The target was the maleylpyruvate isomerase N-terminal domain-containing protein from Streptomyces.

Target sequence: MTKEIRKAYLLGAERSVRLLATEEVARRWDKESVLPGMTVGGLAGHLARSILQVEWFLDGKTVGTEPVSPVRYYARLVGTSLPDSALNVGVRARSEETAAVGPAAVAEQARTAWQRLAQRLDQEPADRRVAILHRPGEEMLLDGYLQTRCVEMAVHLELYRDLWSP

Starting nanobody, numbered sequentially along the chain: QVQLVESGGALVQPGGSLRLSCAASGFLLIFLLTRWYRQAPGKEREWVAGMIGLEGLISYEDSVKGRFTISRDDARNTVYLQMNSLKPEDTAVYYCNVRSGRNYWGQGTQVTVSS

Backbone model:
Amino acid sequence: MTKEIRKAYLLGAERSVRLLATEEVARRWDKESVLPGMTVGGLAGHLARSILQVEWFLDGKTVGTEPVSPVRYYARLVGTSLPDSALNVGVRARSEETAAVGPAAVAEQARTAWQRLAQRLDQEPADRRVAILHRPGEEMLLDGYLQTRCVEMAVHLELYRDLWSP
Amino acid sequence: QVQLVESGGALVQPGGSLRLSCAASGFLLIFLLTRWYRQAPGKEREWVAGMIGLEGLISYEDSVKGRFTISRDDARNTVYLQMNSLKPEDTAVYYCNVRSGRNYWGQGTQVTVSS
């Protein structure tokens, strides 16, 4: 089970890295995306964070709280939370901050993070925890967090496929 | 068969509130880009709000920020638009839009804000 989610995550991350490195994404960087009010670069920054954040959260300090399941993680975002909440504003802001370094830098950061993770994830124990740095005090099992990243990458890769489909 | 059905449009006084619903069949909204648009008489259709995916990249047109809230009920496969502090200029037919390979549209629901 642990090996399956980590392999799936690394495959999704590889596809994301390849997408981020394309000339189409770079050419459209400052153009409005399929989500009005957000640029293609902003969406790319959000996709890249599914790779970059894994390392940051692995290096975060855990305090031993009960790990949040993937279901609970998403329920906090979608259930009774307002879309204008600090959480939703933070997601957009972090995506735009990541994008600010430009398409070449984002693609390179994602690529090198993916390469490091390919080695690191093979060595992390099955019960490894991560700290969700933008949700103080919240921890998840690494493999639970990676499940959420697989879903996010799948959603965003599908949206980018639409940009290139005739 | 993909189908989007909007509901909840009504006549309401200025300052009032409405919640629009868009029920989807044929795909799961949690994996898609969902948007609300509106079209007032004699005007072009304009974007109002949008939401992508489970973690939610959410964006609003400036004139509705703070008054309108997009949300989703995954169990009912339904997206909502909560509209508060309604003004006469919000009068329009409101359309739900989902992007999955192409754009899918509902038939719209009329919102009228009038004394």

All structures, and all judgments of whether binding rose, fell or held, were computed rather than measured.

Predicted affinity after S100K stood above that of the starting design. Neither serine nor lysine at this CDR3 position held a steady contact with the target, so local interactions did not explain the gain. Elsewhere, binder Ile52 came to rest against target His156, and binder Glu55 against target His46. This variant became the current lead.

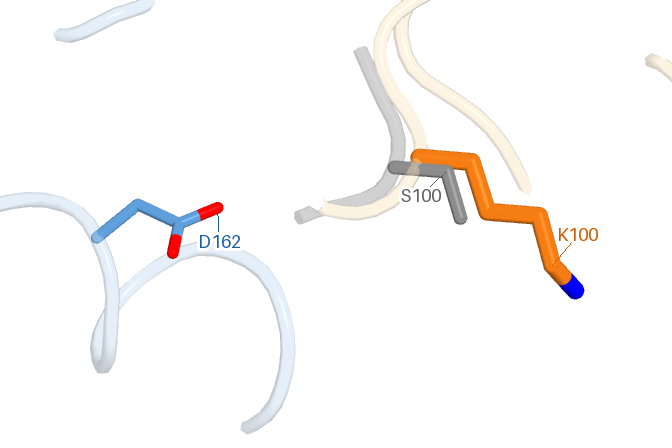
S100K near target Asp162, with the old side chain in gray, the new one in orange and target residues in blue. Throughout, dashed lines are the polar contacts of just the one model drawn; the discussion ignores those that don't recur across predictions.

Comparing G56D with the current lead, the advantage in predicted binding went to the lead. In CDR2, Gly56 had grazed target Val78 and Asn88, while the aspartate brushed Leu77, Ser81 and Asn88 without finding a charged partner. Both newly gained histidine contacts disappeared, as did a hydrogen bond from binder Glu55 to target His46. A carboxylate in this partly nonpolar spot may have unsettled the loop.

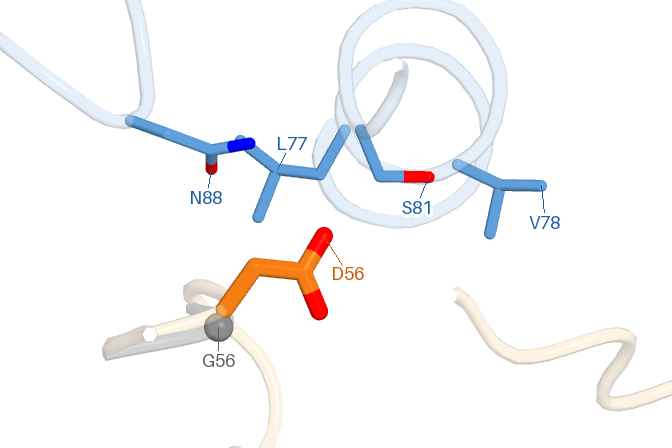
G56D with target Leu77, Val78, Ser81 and Asn88.

For the E55D variant, the computed strength of binding persisted at about the same level. The shorter CDR2 acid kept the salt bridge to target Arg149, the hydrogen bond to His46 and its own backbone hydrogen bond to Glu152, despite that residue's like charge. It no longer reached Tyr73, Tyr74 or Leu77, but binder Leu54 gained a backbone hydrogen bond to target Glu152. These changes apparently balanced, and the lead was unchanged.

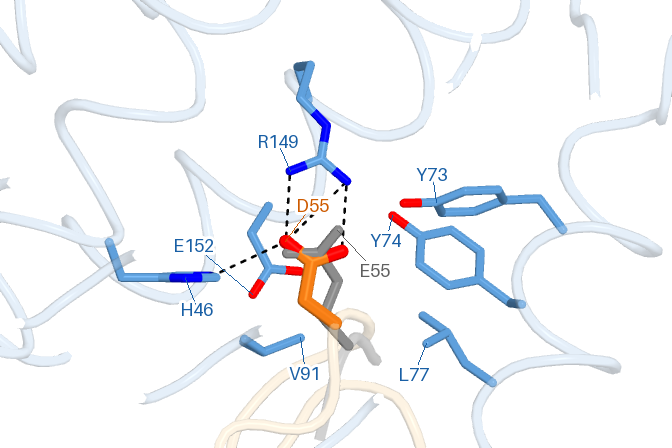
E55D with target His46, Tyr73, Tyr74, Leu77, Arg149 and Glu152.

In silico, the affinity of the variant combining L32A, E55D and G56A improved over the current lead. Ala32 in CDR1 lightly touched target Val155, where leucine had made no steady contact. Ala56 sat at the edge of a nonpolar patch formed by target Leu77, Val78 and Val91, a plausible setting for a methyl group. Asp55 behaved as before, again with the Leu54 backbone bond, and binder Ile52 gained contact with target Leu43. E55D alone had been neutral, suggesting a role for one or both alanines, but neither was tested separately. All three substitutions were carried forward.

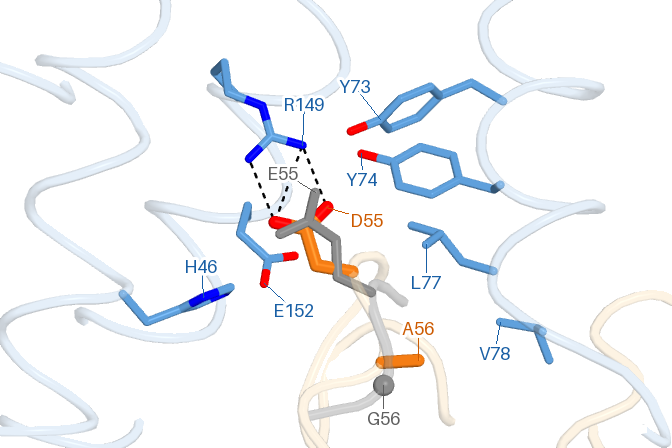
E55D and G56A with target His46, Leu77, Val78, Arg149 and Glu152.

Together, I30R, L54I and A56G were predicted to render the binder less potent at binding the target than the current lead. Position 30 in CDR1 traded a glancing contact with target Val155 for one with Tyr74, and Gly56 withdrew from the nonpolar patch. Ile54 kept leucine's contacts with target Tyr74 and Val151 and added Glu152 and Val155. However, binder positions 54 and 55 both lost their backbone bonds to Glu152, and Asp55 lost its salt bridge to target Arg149 while gaining a hydrogen bond to His156. This disruption probably outweighed the added packing, though it could not be assigned to one substitution.

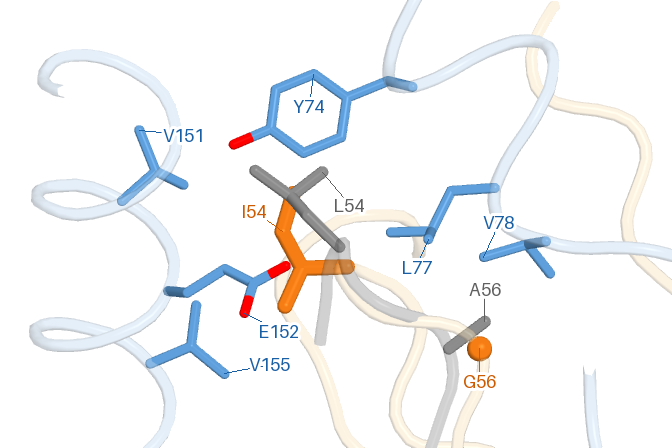
L54I and A56G with target Tyr74, Leu77, Val78, Val151, Glu152 and Val155.

Predicted affinity after D55R stood far below that of the current lead. The arginine hydrogen-bonded to target Tyr73 and lay against Val91 and Glu152, but it gave up the links to His46 and Arg149 and brought its positive charge close to Arg94. Binder Leu57 also lost contact with target Leu35 and Arg92. Despite the nearby Glu152, this site appeared to prefer an acid.

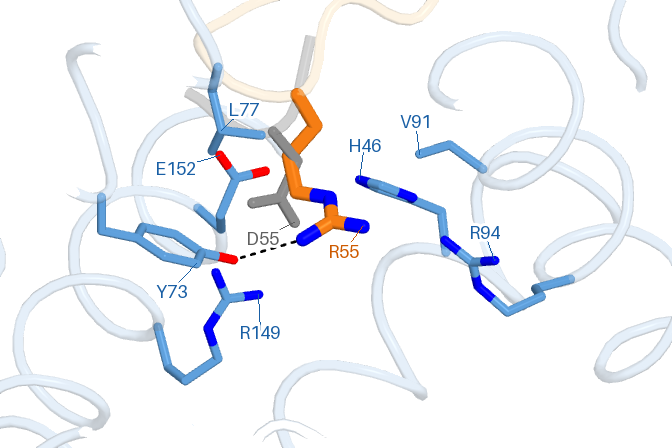
D55R with target His46, Tyr73, Val91, Arg94, Arg149 and Glu152.

Between the variant carrying I30F, G50Q and L57F and the current lead, modelled binding favored the lead by a wide margin. The variant could not be placed reliably on the target, so its contacts were unknown. In the lead, CDR2 Leu57 nestled among target Leu35, Met38, His46, Val91 and Arg92, while Gly50 and Ile30 only skimmed Leu35 and Val155, respectively. Crowding by larger side chains was a possible cause.

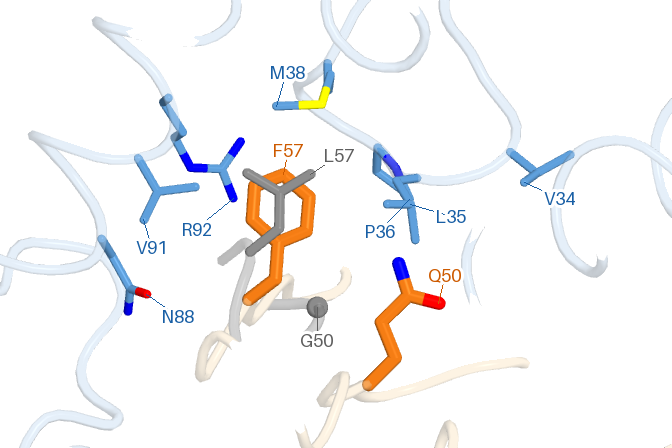
L57F and G50Q with target Leu35, Met38, Val91 and Arg92.

For the D55P variant, the predicted strength of binding shrank sharply. Proline has neither a carboxylate nor a backbone NH, and the bonds to target His46, Arg149 and Glu152 all vanished. The binder shifted, leaving the ring against target Leu77, Leu87 and Val91 and separating binder Ile52 from target Leu35 and Leu43. Nonpolar contact seemed a poor replacement for the polar anchor.

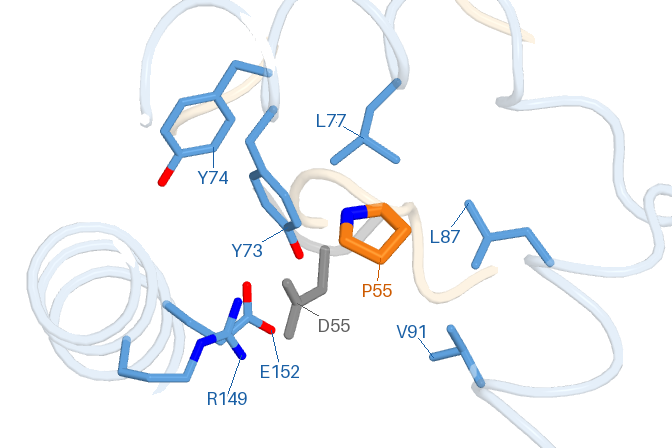
D55P with target Leu77, Leu87, Val91, Arg149 and Glu152.

In silico, the D55E variant's affinity declined relative to the current lead. Glutamate preserved the salt bridge to target Arg149 and the backbone bond to Glu152, and reached Tyr73 and Leu77, but it lost His46. Binder framework residue Thr69 also lost a hydrogen bond to the backbone of target Ser81. The two acids had tied before Ala32 and Ala56 were present, so the preference for aspartate seemed to depend on context, perhaps because the earlier glutamate could still engage His46.

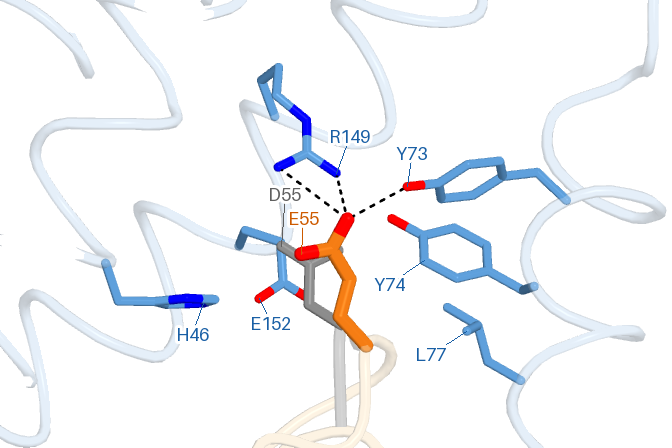
D55E with target His46, Tyr73, Leu77, Arg149 and Glu152.

D55Y was expected to leave the binder less potent at binding the target than the current lead. Tyrosine lay against target Tyr73, Leu77 and Glu152 and hydrogen-bonded to Arg149, but the salt bridge, the His46 contact and the backbone bonds to Glu152 were gone. A neutral hydrogen bond and a larger surface apparently could not make up for them.

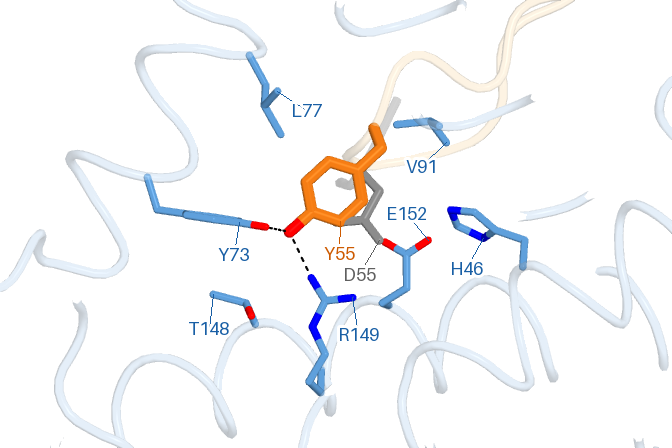
D55Y with target His46, Tyr73, Leu77, Arg149 and Glu152.

Computed affinity after G50L stood below that of the current lead. The CDR2 leucine made fuller contact with target Leu35 than glycine had, and several contacts formed elsewhere. However, binder Arg35 lost its hydrogen bond to the backbone of target Val34, and binder Leu33 and Ile52 parted from target Leu159 and Leu43, respectively. The added bulk may have pried these neighbors away.

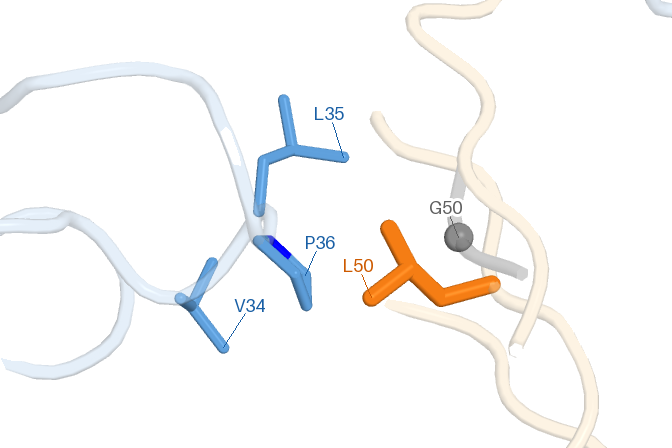
G50L with target Val34, Leu35 and Pro36.

With F31L set against the current lead, the advantage in predicted binding went to the variant. Phe31 in CDR1 had rested on target Val151 and Val155, whereas leucine kept only Val155. Elsewhere, binder Arg99 gained close contact with target Asp162, and binder Lys65 no longer sat near the like charge of target Arg92. The smaller side chain may have allowed better seating, although its own contacts did not explain the gain. F31L was carried forward.

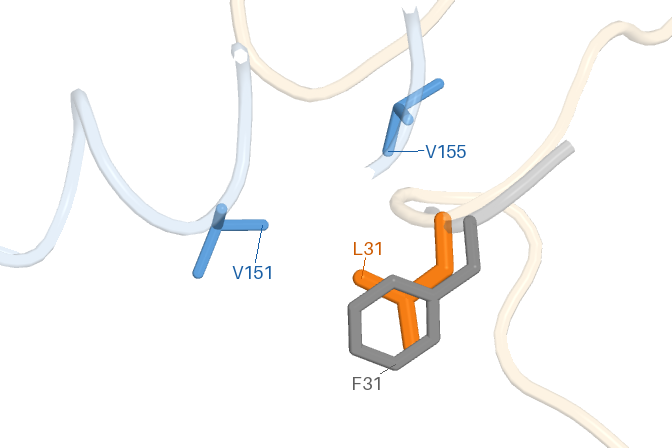
F31L with target Val151 and Val155.

For the variant with L33D, R35K and G101D, the modelled strength of binding fell steeply. In CDR1, Leu33 had contacted target Val34 and Leu159, and Arg35 had bonded to the Val34 backbone; in CDR3, the Gly101 backbone had bonded to target Glu158. None of the replacements held a steady contact, the binder shifted, and Asp55 lost its hydrogen bond to target His46. A charge facing nonpolar residues, a shorter hydrogen-bond donor and an acid beside Glu158 could each have contributed.

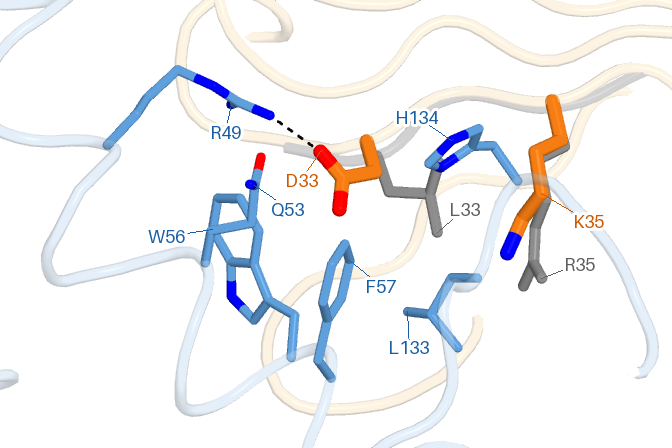
L33D and R35K, with the old binder laid onto the new pose, and target Arg49, Gln53, Trp56, Phe57, Leu133 and His134.

In silico, the L54A variant's affinity dropped relative to the current lead. Alanine retained the contact with target Tyr74 and the backbone bond to Glu152 but no longer reached Val151. Binder Ile30 gained contact with target Tyr74, apparently without compensating, which suggested that leucine's reach across this nonpolar surface mattered.

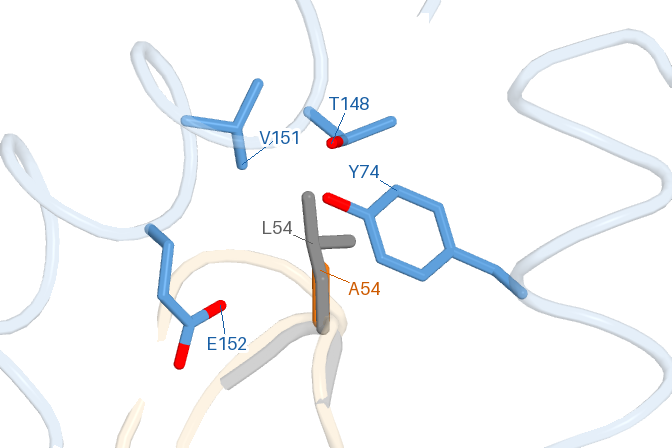
L54A with target Tyr74, Val151 and Glu152.

The combination of L31K, L54N and R99L was predicted to make the binder less potent at binding the target than the current lead. Lys31 only grazed target Val155, and Asn54, like alanine, kept Tyr74 and the Glu152 backbone bond but lost Val151. Leu99 in CDR3 touched target Val34 and Asp162 but could not form arginine's salt bridge to the latter, and binder Gly101 lost its bond to target Glu158. Any of these losses could have contributed, and the lead was retained.

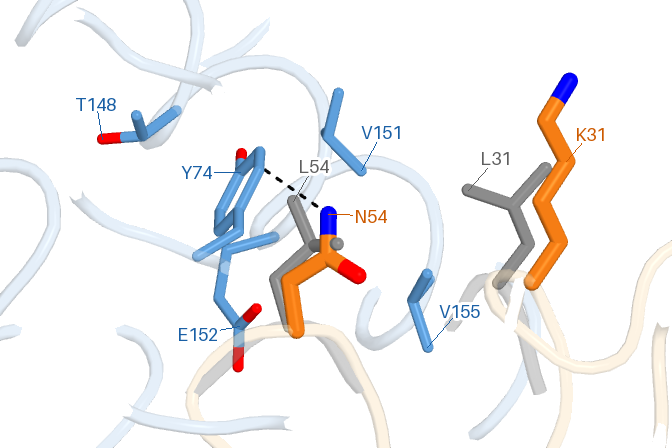
L54N and L31K with target Tyr74, Val151, Glu152 and Val155.

The best design overall carried F31L, L32A, E55D, G56A and S100K. Its predicted binding was far better than that of the starting nanobody, and its interface was modelled with moderate confidence.

Final sequence: QVQLVESGGALVQPGGSLRLSCAASGFLLILALTRWYRQAPGKEREWVAGMIGLDALISYEDSVKGRFTISRDDARNTVYLQMNSLKPEDTAVYYCNVRKGRNYWGQGTQVTVSS

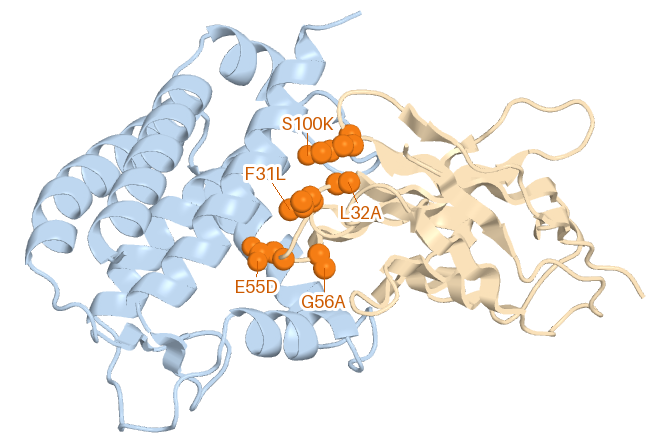
The final complex, with the target in pale blue, the binder in pale orange and side chains that differ from the start as orange spheres.

Overall, the predictions favored a CDR2 with an acid at binder position 55, preferably aspartate in the later lead, engaging target Arg149 and His46 while the backbone at 54 and 55 bonded to Glu152. Around this anchor they favored aliphatic side chains: Leu54 against target Tyr74 and Val151, Leu31 against Val155, and Leu33, Ile52 and Leu57 over the surface that included Val34, Leu35, Met38 and Leu159. Binder Arg35 and Ser59 bonded to the backbone of the target loop at Val34 and Pro36. In CDR3, basic residues suited an acidic stretch of the target, with Arg99 pairing with Asp162 and, in the final model, Lys100 with Glu158. Small residues fared best at 50 and 56.

The predictions disfavored arginine, proline or tyrosine at 55, aspartate at 56, bulk at 50 and a truncated side chain at 54. Less certainly, because these were tested only in combination, they also argued against charges at 31 and 33, an acid at 101, an aromatic ring at 57 and replacement of Arg35 or Arg99.